Design review: a minibinder against a Leuconostoc bacteriocin immunity protein

The target is a bacteriocin immunity protein from Leuconostoc, or possibly one domain of it. Proteins of this kind protect bacteria from their own antimicrobial peptides.

Target sequence: MTEKYEEYNLKAVSLIKKMIANLSVNEKELKDLLTKYELDLVADKTSHNFIFPKLQNDFTMYLYEHGFSISKENMQLYFELSQLINKAGFKVMPPLI

Starting binder, 83 residues: SIRLSENLREFLIVHVEFRLKNAGDDELLRIVQSIAESPRKRERLFSELERAMAASGRPFSIEEIVQILFRILRRIRARLARQ

Predicted complex (target, then binder):
Amino acid sequence: MTEKYEEYNLKAVSLIKKMIANLSVNEKELKDLLTKYELDLVADKTSHNFIFPKLQNDFTMYLYEHGFSISKENMQLYFELSQLINKAGFKVMPPLI
Amino acid sequence: SIRLSENLREFLIVHVEFRLKNAGDDELLRIVQSIAESPRKRERLFSELERAMAASGRPFSIEEIVQILFRILRRIRARLARQ
């Protein structure tokens, strides 16, 4: 069970690192958000129940607050991350309008 | 009148493509990709979406907008199948 969640953790960290690498200098708030969650996932030795839902909610709120201004590559990675979180069995807050 | 921003339009296309790829609906995915590659088809798609949204007179969630897009895309598929 713990090994299954470590697999999800490693995949999430990989996706987050890819997203950070794509960010422009003007996306500091998103960079700070993703960096925080990357560190939380690397340091986490427990279930990811609290980290994944909070990450998904904060990222979705960022998109709404910034008019969906994000690169196409990071949009694709965002949807991959959302899919990973759903497979891990966490409920995801729907996007707000 | 309702007019979606270019950022939201791109987000919706990427979202729909992701959903269709996951569902394995290759025919509808090809239709969406063909539309996305043509500025003229893209504008017609979003004009139709915007008209459908305006007819209701209420705000829509992203998921509701995606469902309207799927209905439009299915109609396009049906029209092409009759050719």

The site comprises the target's helical residues Leu63, Tyr64, Lys72, Met75, Gln76, Phe79, Glu80 and Gln83, along with a loop from Gly67 to Ile70. The starting binder faces it mainly with helix 1, through Asn7, Leu8, Glu10, Phe11, Val14, His15 and Phe18, with Ile62 joining from helix 4.

All structures here are computed, as is every judgment that binding rises or falls; nothing is measured. Each candidate is built on the incumbent, the best design so far, and its replacements are kept only if it comes out ahead.

For binding to the target, E10M + F18V is predicted to be detrimental. The binder's Glu10 touches only the target's Met75, whereas Met10 also reaches Gln76 and Phe79. However, the binder's Phe18 lies against the target's Phe79, Glu80 and Gln83, and Val18 meets Gln56 instead, in a different binding pose. Losing the large ring may unseat the helix, though the two replacements cannot be separated here.

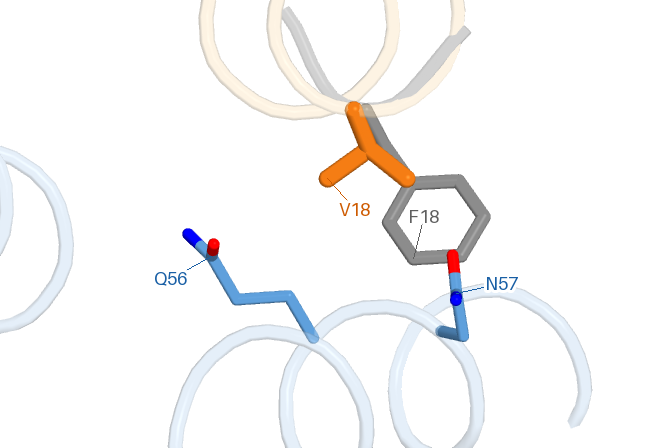
F18V near the target's Gln56 and Asn57, with the binders superimposed, the old side chain gray, the new one orange and target residues blue. The close-ups each come from a single predicted structure, whose polar contacts are dashed; only those that persist from model to model count as bonds in the text.

In the model, A54E + R75E renders the binder stickier toward the target, and this candidate becomes the incumbent. Neither binder position, in helices 3 and 4 respectively, keeps steady contact with the target before or after. The pair makes the binder more negative, which could affect its own fold or its long-range electrostatics, but the contacts do not explain the gain.

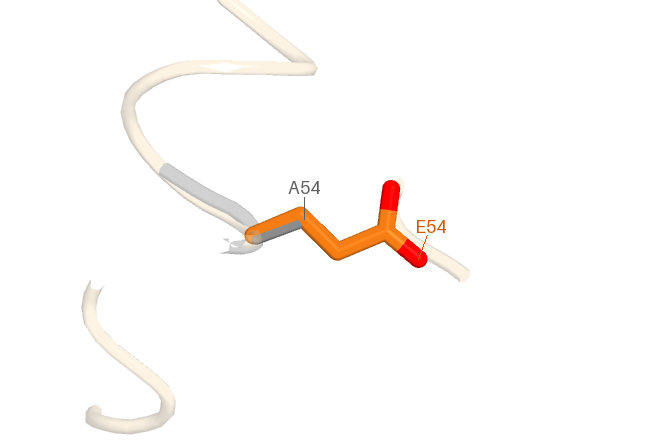
A54E with the binders superimposed and no target residue near enough to draw.

From what the model says, N7D + P59S + S61K likely diminishes binding greatly. In the incumbent, the binder's Asn7 hydrogen-bonds to the backbone of the target's Gly67 and rests against Phe68 and Ser69. The binder's loop residues Pro59 and, faintly, Ser61 touch the target's Leu96. The candidate cannot be placed reliably. Aspartate has asparagine's shape but lacks its hydrogen-bond donor, a plausible cost that is entangled with the loop changes.

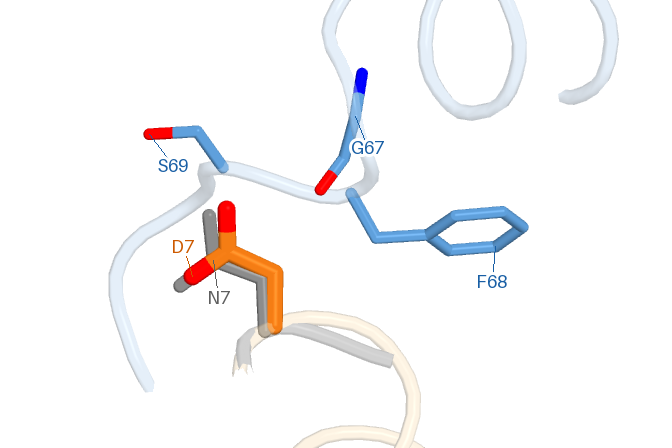
N7D overlaid on the earlier pose, beside the target's Gly67, Phe68 and Ser69.

H15Q + L80R is computed to be strongly detrimental to binding. The binder's Gln15 keeps the contact His15 makes with the target's Phe79 and adds a hydrogen bond to the backbone of Met75, while binder position 80 stays off the interface. But the pose shifts: the binder's Arg19 moves onto Phe79, its Phe11 and Val14 lose that ring, and its Phe18 loses the target's Glu80. The new hydrogen bond appears to be poor compensation for the lost packing.

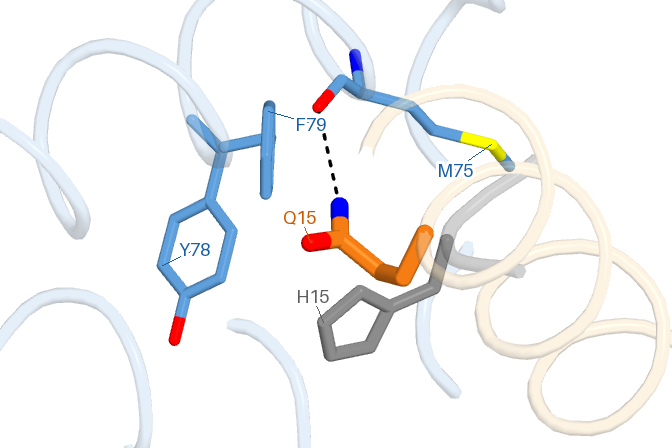
H15Q with the target's Met75, Tyr78 and Phe79.

F18M leaves the binder far less sticky toward the target in the prediction. This single replacement removes the binder ring that spans the target's Phe79, Glu80 and Gln83, and no dependable pose remains. Methionine is hydrophobic and fairly large, so those properties alone seem insufficient. The patch probably needs a flat, rigid surface.

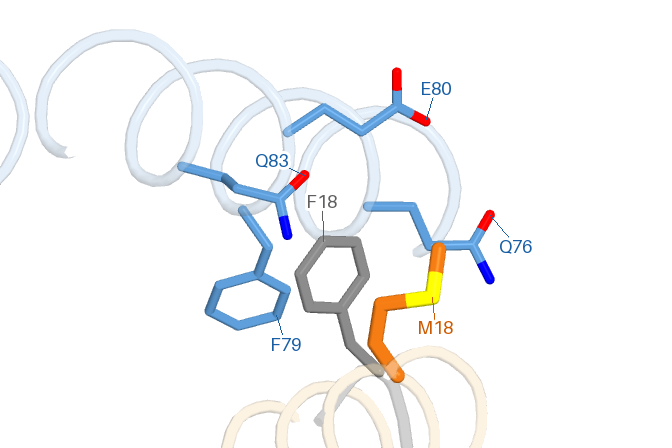
F18M overlaid on the earlier pose, among the target's Gln76, Phe79, Glu80 and Gln83.

According to the model, N7Y likely weakens binding by a wide margin. The binder's Asn7 fits against the target's Phe68 and Ser69 while bonding to the Gly67 backbone; with tyrosine, the complex becomes uncertain. A ring might seem a natural partner for Phe68, but it probably carries its hydroxyl too far out to replace the short amide.

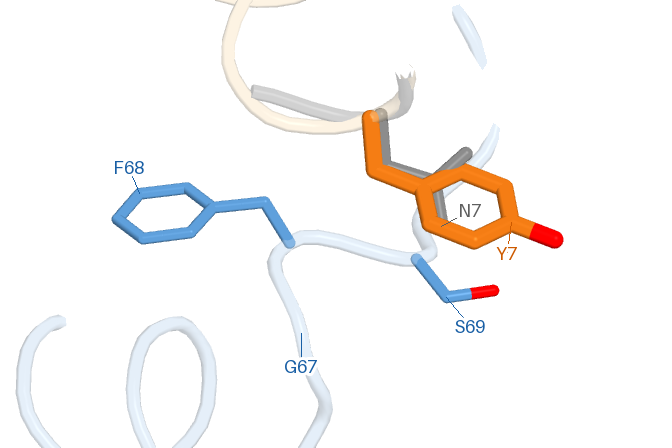
N7Y overlaid on the earlier pose, next to the target's Gly67, Phe68 and Ser69.

For binding, H15K + D25N + I65M is predicted to be beneficial, and all three replacements pass into the incumbent. The binder's Lys15 lies against the target's Phe79, as His15 does before it. Binder loop position 25 has no steady contact either way, and Met65 in helix 4 gives up the slight contact of Ile65 with the target's Ile97. Lysine's long carbon chain and charged tip can suit an aromatic neighbor, but no one replacement can be credited.

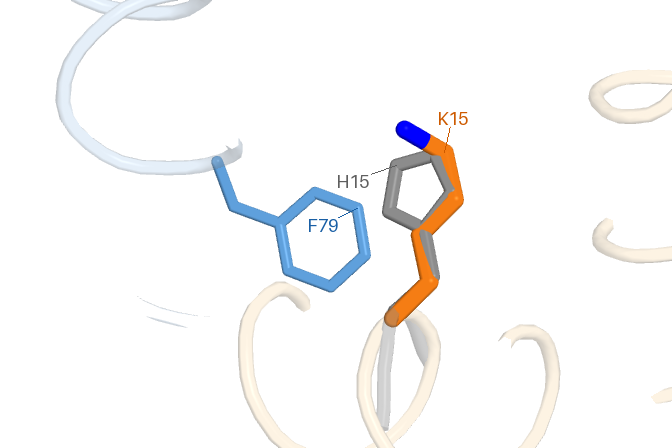
H15K beside the target's Phe79.

F18V, now on its own, makes the modelled binder much less sticky. The incumbent's Phe18 covers the target's Phe79 and Glu80, and the valine version finds no trustworthy placement. Valine is probably too short to bridge the gap, and it is also less favorable in a helix. Together with the methionine result, this points to a need for the ring.

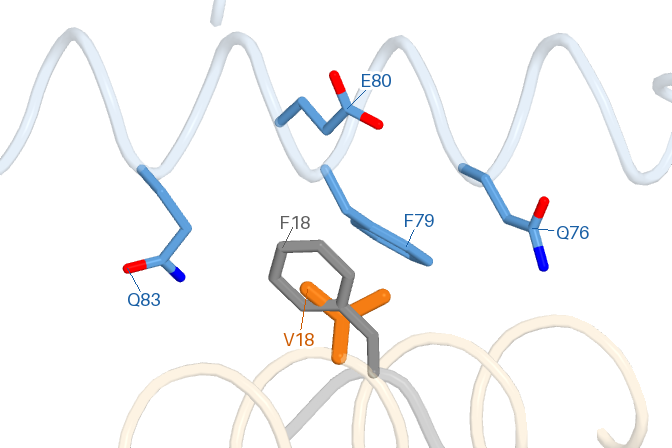
F18V with the target's Gln76, Phe79, Glu80 and Gln83.

The calculation suggests that S5T + N7L sharply diminishes binding. The binder's Ser5, in the loop before helix 1, only grazes the target's Gly67, while its Asn7 supplies the backbone hydrogen bond there. The candidate's position on the target is unresolved. Leucine is close to asparagine in size but cannot make that bond, which fits the earlier losses at this position, although Thr5 may contribute.

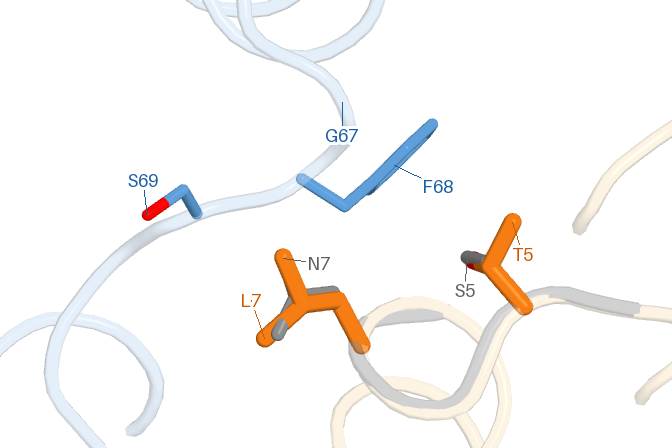
N7L and S5T overlaid on the earlier pose, by the target's Gly67, Phe68 and Ser69.

F11M + F18T is expected to be severely detrimental to binding. The binder's Phe11 sits in a hydrophobic cluster of the target's Leu63, Phe68, Met75, Tyr78 and Phe79, and its Phe18 meets Phe79 and Glu80. Exchanging these rings for a flexible chain and a small polar group leaves no convincing complex. Since position 18 is already known to be sensitive, this says little about Met11 alone.

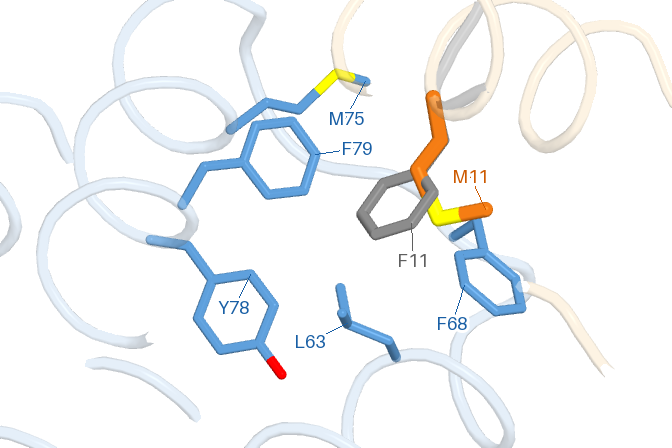
F11M overlaid on the earlier pose, among the target's Leu63, Phe68, Met75, Tyr78 and Phe79.

R19D renders the binder stickier in the prediction, so it joins the incumbent. Binder position 19, in helix 1, makes no steady target contact as either residue. Elsewhere, the binder's Val14 gains the target's Gln76, while its Glu10 loses Met75 and its Phe11 loses Tyr78. The effect seems indirect. Aspartate could pair with the binder's own Lys15, one turn away, but that is conjecture and the contacts do not settle the cause.

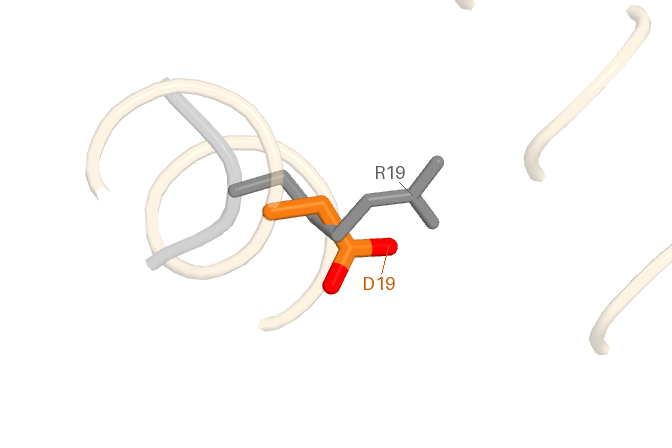
R19D, with no target residue close enough to be drawn.

From what the model says, F11L + K15R likely reduces binding substantially. The incumbent's Phe11 touches the target's Leu63, Phe68, Met75 and Phe79, and its Lys15 also leans on Phe79. Although both replacements look conservative, the candidate has no reliable binding arrangement. Leucine may underfill the space the ring occupies, and arginine's broader tip may also fit poorly.

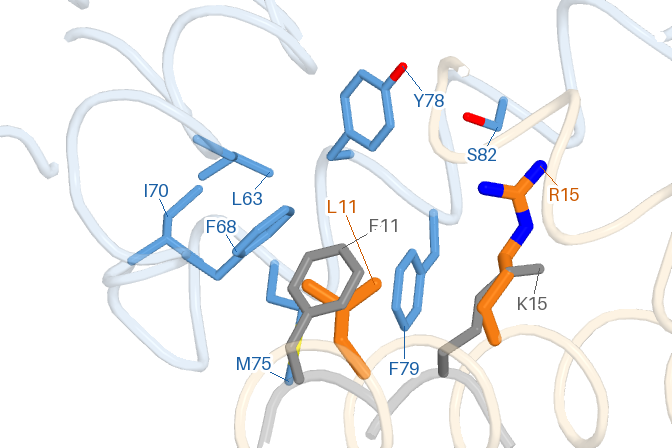
F11L and K15R with target residues including Leu63, Phe68, Met75 and Phe79.

For binding to the target, V14P is computed to be highly detrimental. The binder's Val14 nestles among the target's Lys72, Met75, Gln76 and Phe79, and with proline the model cannot settle on a complex. Proline lacks the backbone hydrogen that a helix needs. Placed between the binder's Phe11 and Phe18, it probably distorts the stretch that presents both rings.

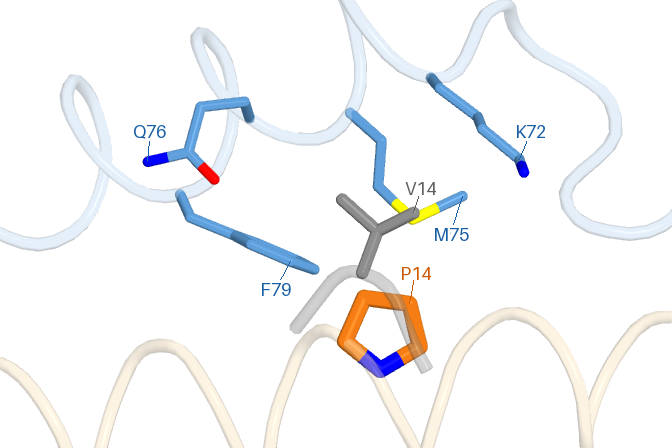
V14P among the target's Lys72, Met75, Gln76 and Phe79.

L8I + K15N + N22Y makes the binder far less sticky, as modelled. In the incumbent's helix 1, Leu8 rests on the target's Phe68, Lys15 lies on Phe79 and Asn22 just brushes Gln83. The candidate yields no credible pose. Isoleucine branches closer to the backbone, asparagine lacks lysine's reach, and tyrosine adds bulk at the rim, so any of them could be responsible.

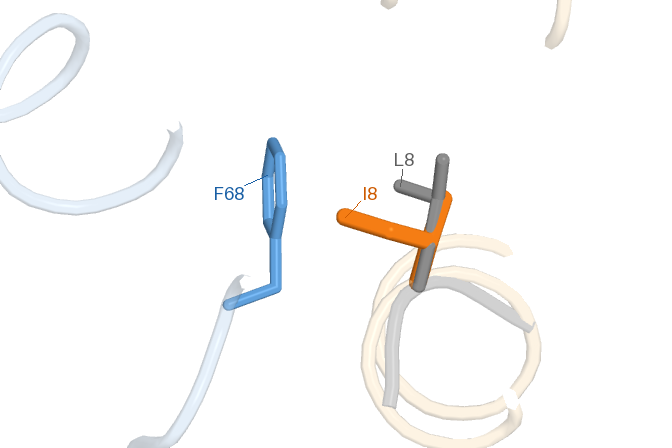
L8I overlaid on the earlier pose, next to the target's Phe68.

The model indicates that F11H likely diminishes binding greatly. This replacement isolates the binder ring that contacts the target's Leu63, Phe68, Met75 and Phe79, and without it the placement is uncertain. Histidine is aromatic too, but smaller and polar. The cluster appears to need a ring that is both large and nonpolar.

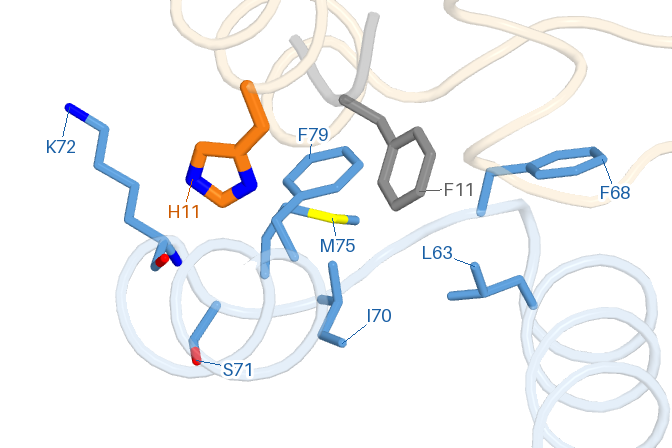
F11H with target residues including Leu63, Phe68, Met75 and Phe79.

F11I + N22K is predicted to be very detrimental to binding. The binder adopts a different pose, in which its Ile11 touches the target's Met75 and Tyr78 but misses Leu63, Phe68 and Phe79. The binder's Lys22 loses the marginal contact of Asn22 with the target's Gln83. Isoleucine's inability to span the cluster is the likelier cause, consistent with the other variants at position 11, though it is not tested alone.

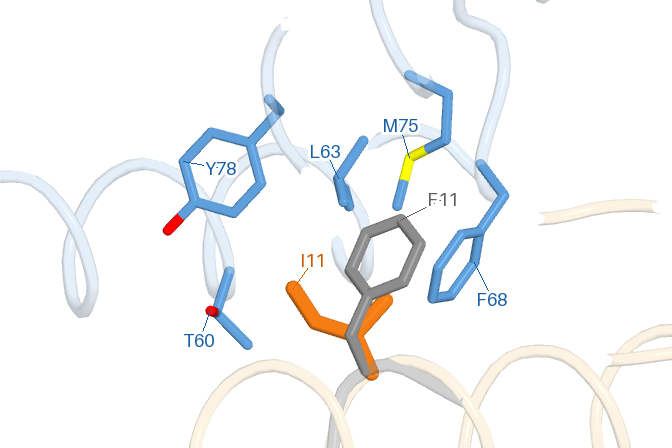
F11I with the binders superimposed, near the target's Thr60, Leu63, Phe68, Met75 and Tyr78.

In the prediction, K15Q + S38D + F60W leaves the binder much less sticky. The binder's Gln15 still touches the target's Phe79. In the binder's loops, position 38 stays out of contact and Trp60 skims the target's Tyr64 just as Phe60 does. The binder's Phe11 regains the target's Tyr78, while its Val14 loses Gln76. These modest changes do not explain so large a drop. Both candidates carrying Gln15 fare badly, but each has other replacements.

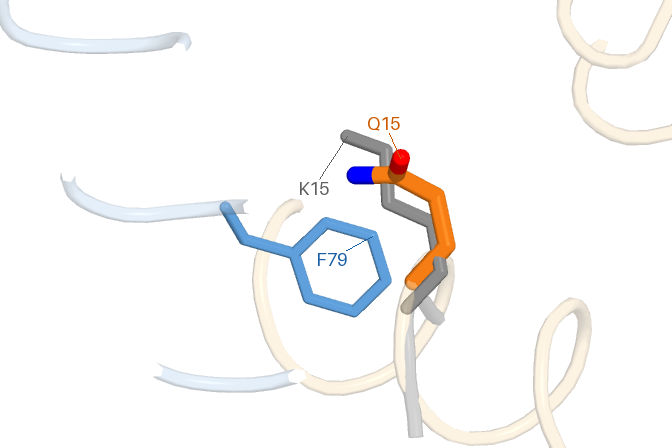
K15Q beside the target's Phe79.

The best design overall carries H15K + R19D + D25N + A54E + I65M + R75E. Its predicted binding is far better than that of the starting binder, and its modelled interface is confident.

Final sequence: SIRLSENLREFLIVKVEFDLKNAGNDELLRIVQSIAESPRKRERLFSELERAMEASGRPFSIEEMVQILFRILREIRARLARQ

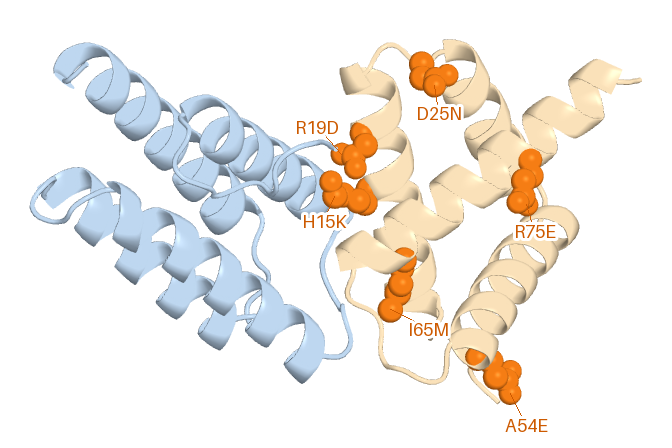
The whole final complex, with the target pale blue, the binder pale orange and side chains that differ from the start as orange spheres.

The predictions favor an unbroken helix 1 with phenylalanine at binder positions 11 and 18. Phe11 fills the cluster of the target's Leu63, Phe68, Met75 and Phe79, while Phe18 covers Phe79, Glu80 and Gln83. Between them, the compact Val14 fits against the target's Lys72, Met75, Gln76 and Phe79. At binder position 7 they favor asparagine, a short amide that bonds to the target's Gly67 backbone, with the binder's Leu8 and Ile62 adding hydrophobic contact with the target's Phe68. Lysine at binder position 15 suits the target's Phe79, although it is never tested in isolation.

The predictions argue against smaller, more flexible or polar substitutes for either ring, against proline at position 14, and against giving up the amide at position 7. A new contact is little help when the main packing slips. The modelled gains all come with these core residues intact and mostly involve positions outside the interface, including acidic residues at binder positions 19, 54 and 75, of which only Asp19 is shown to help on its own.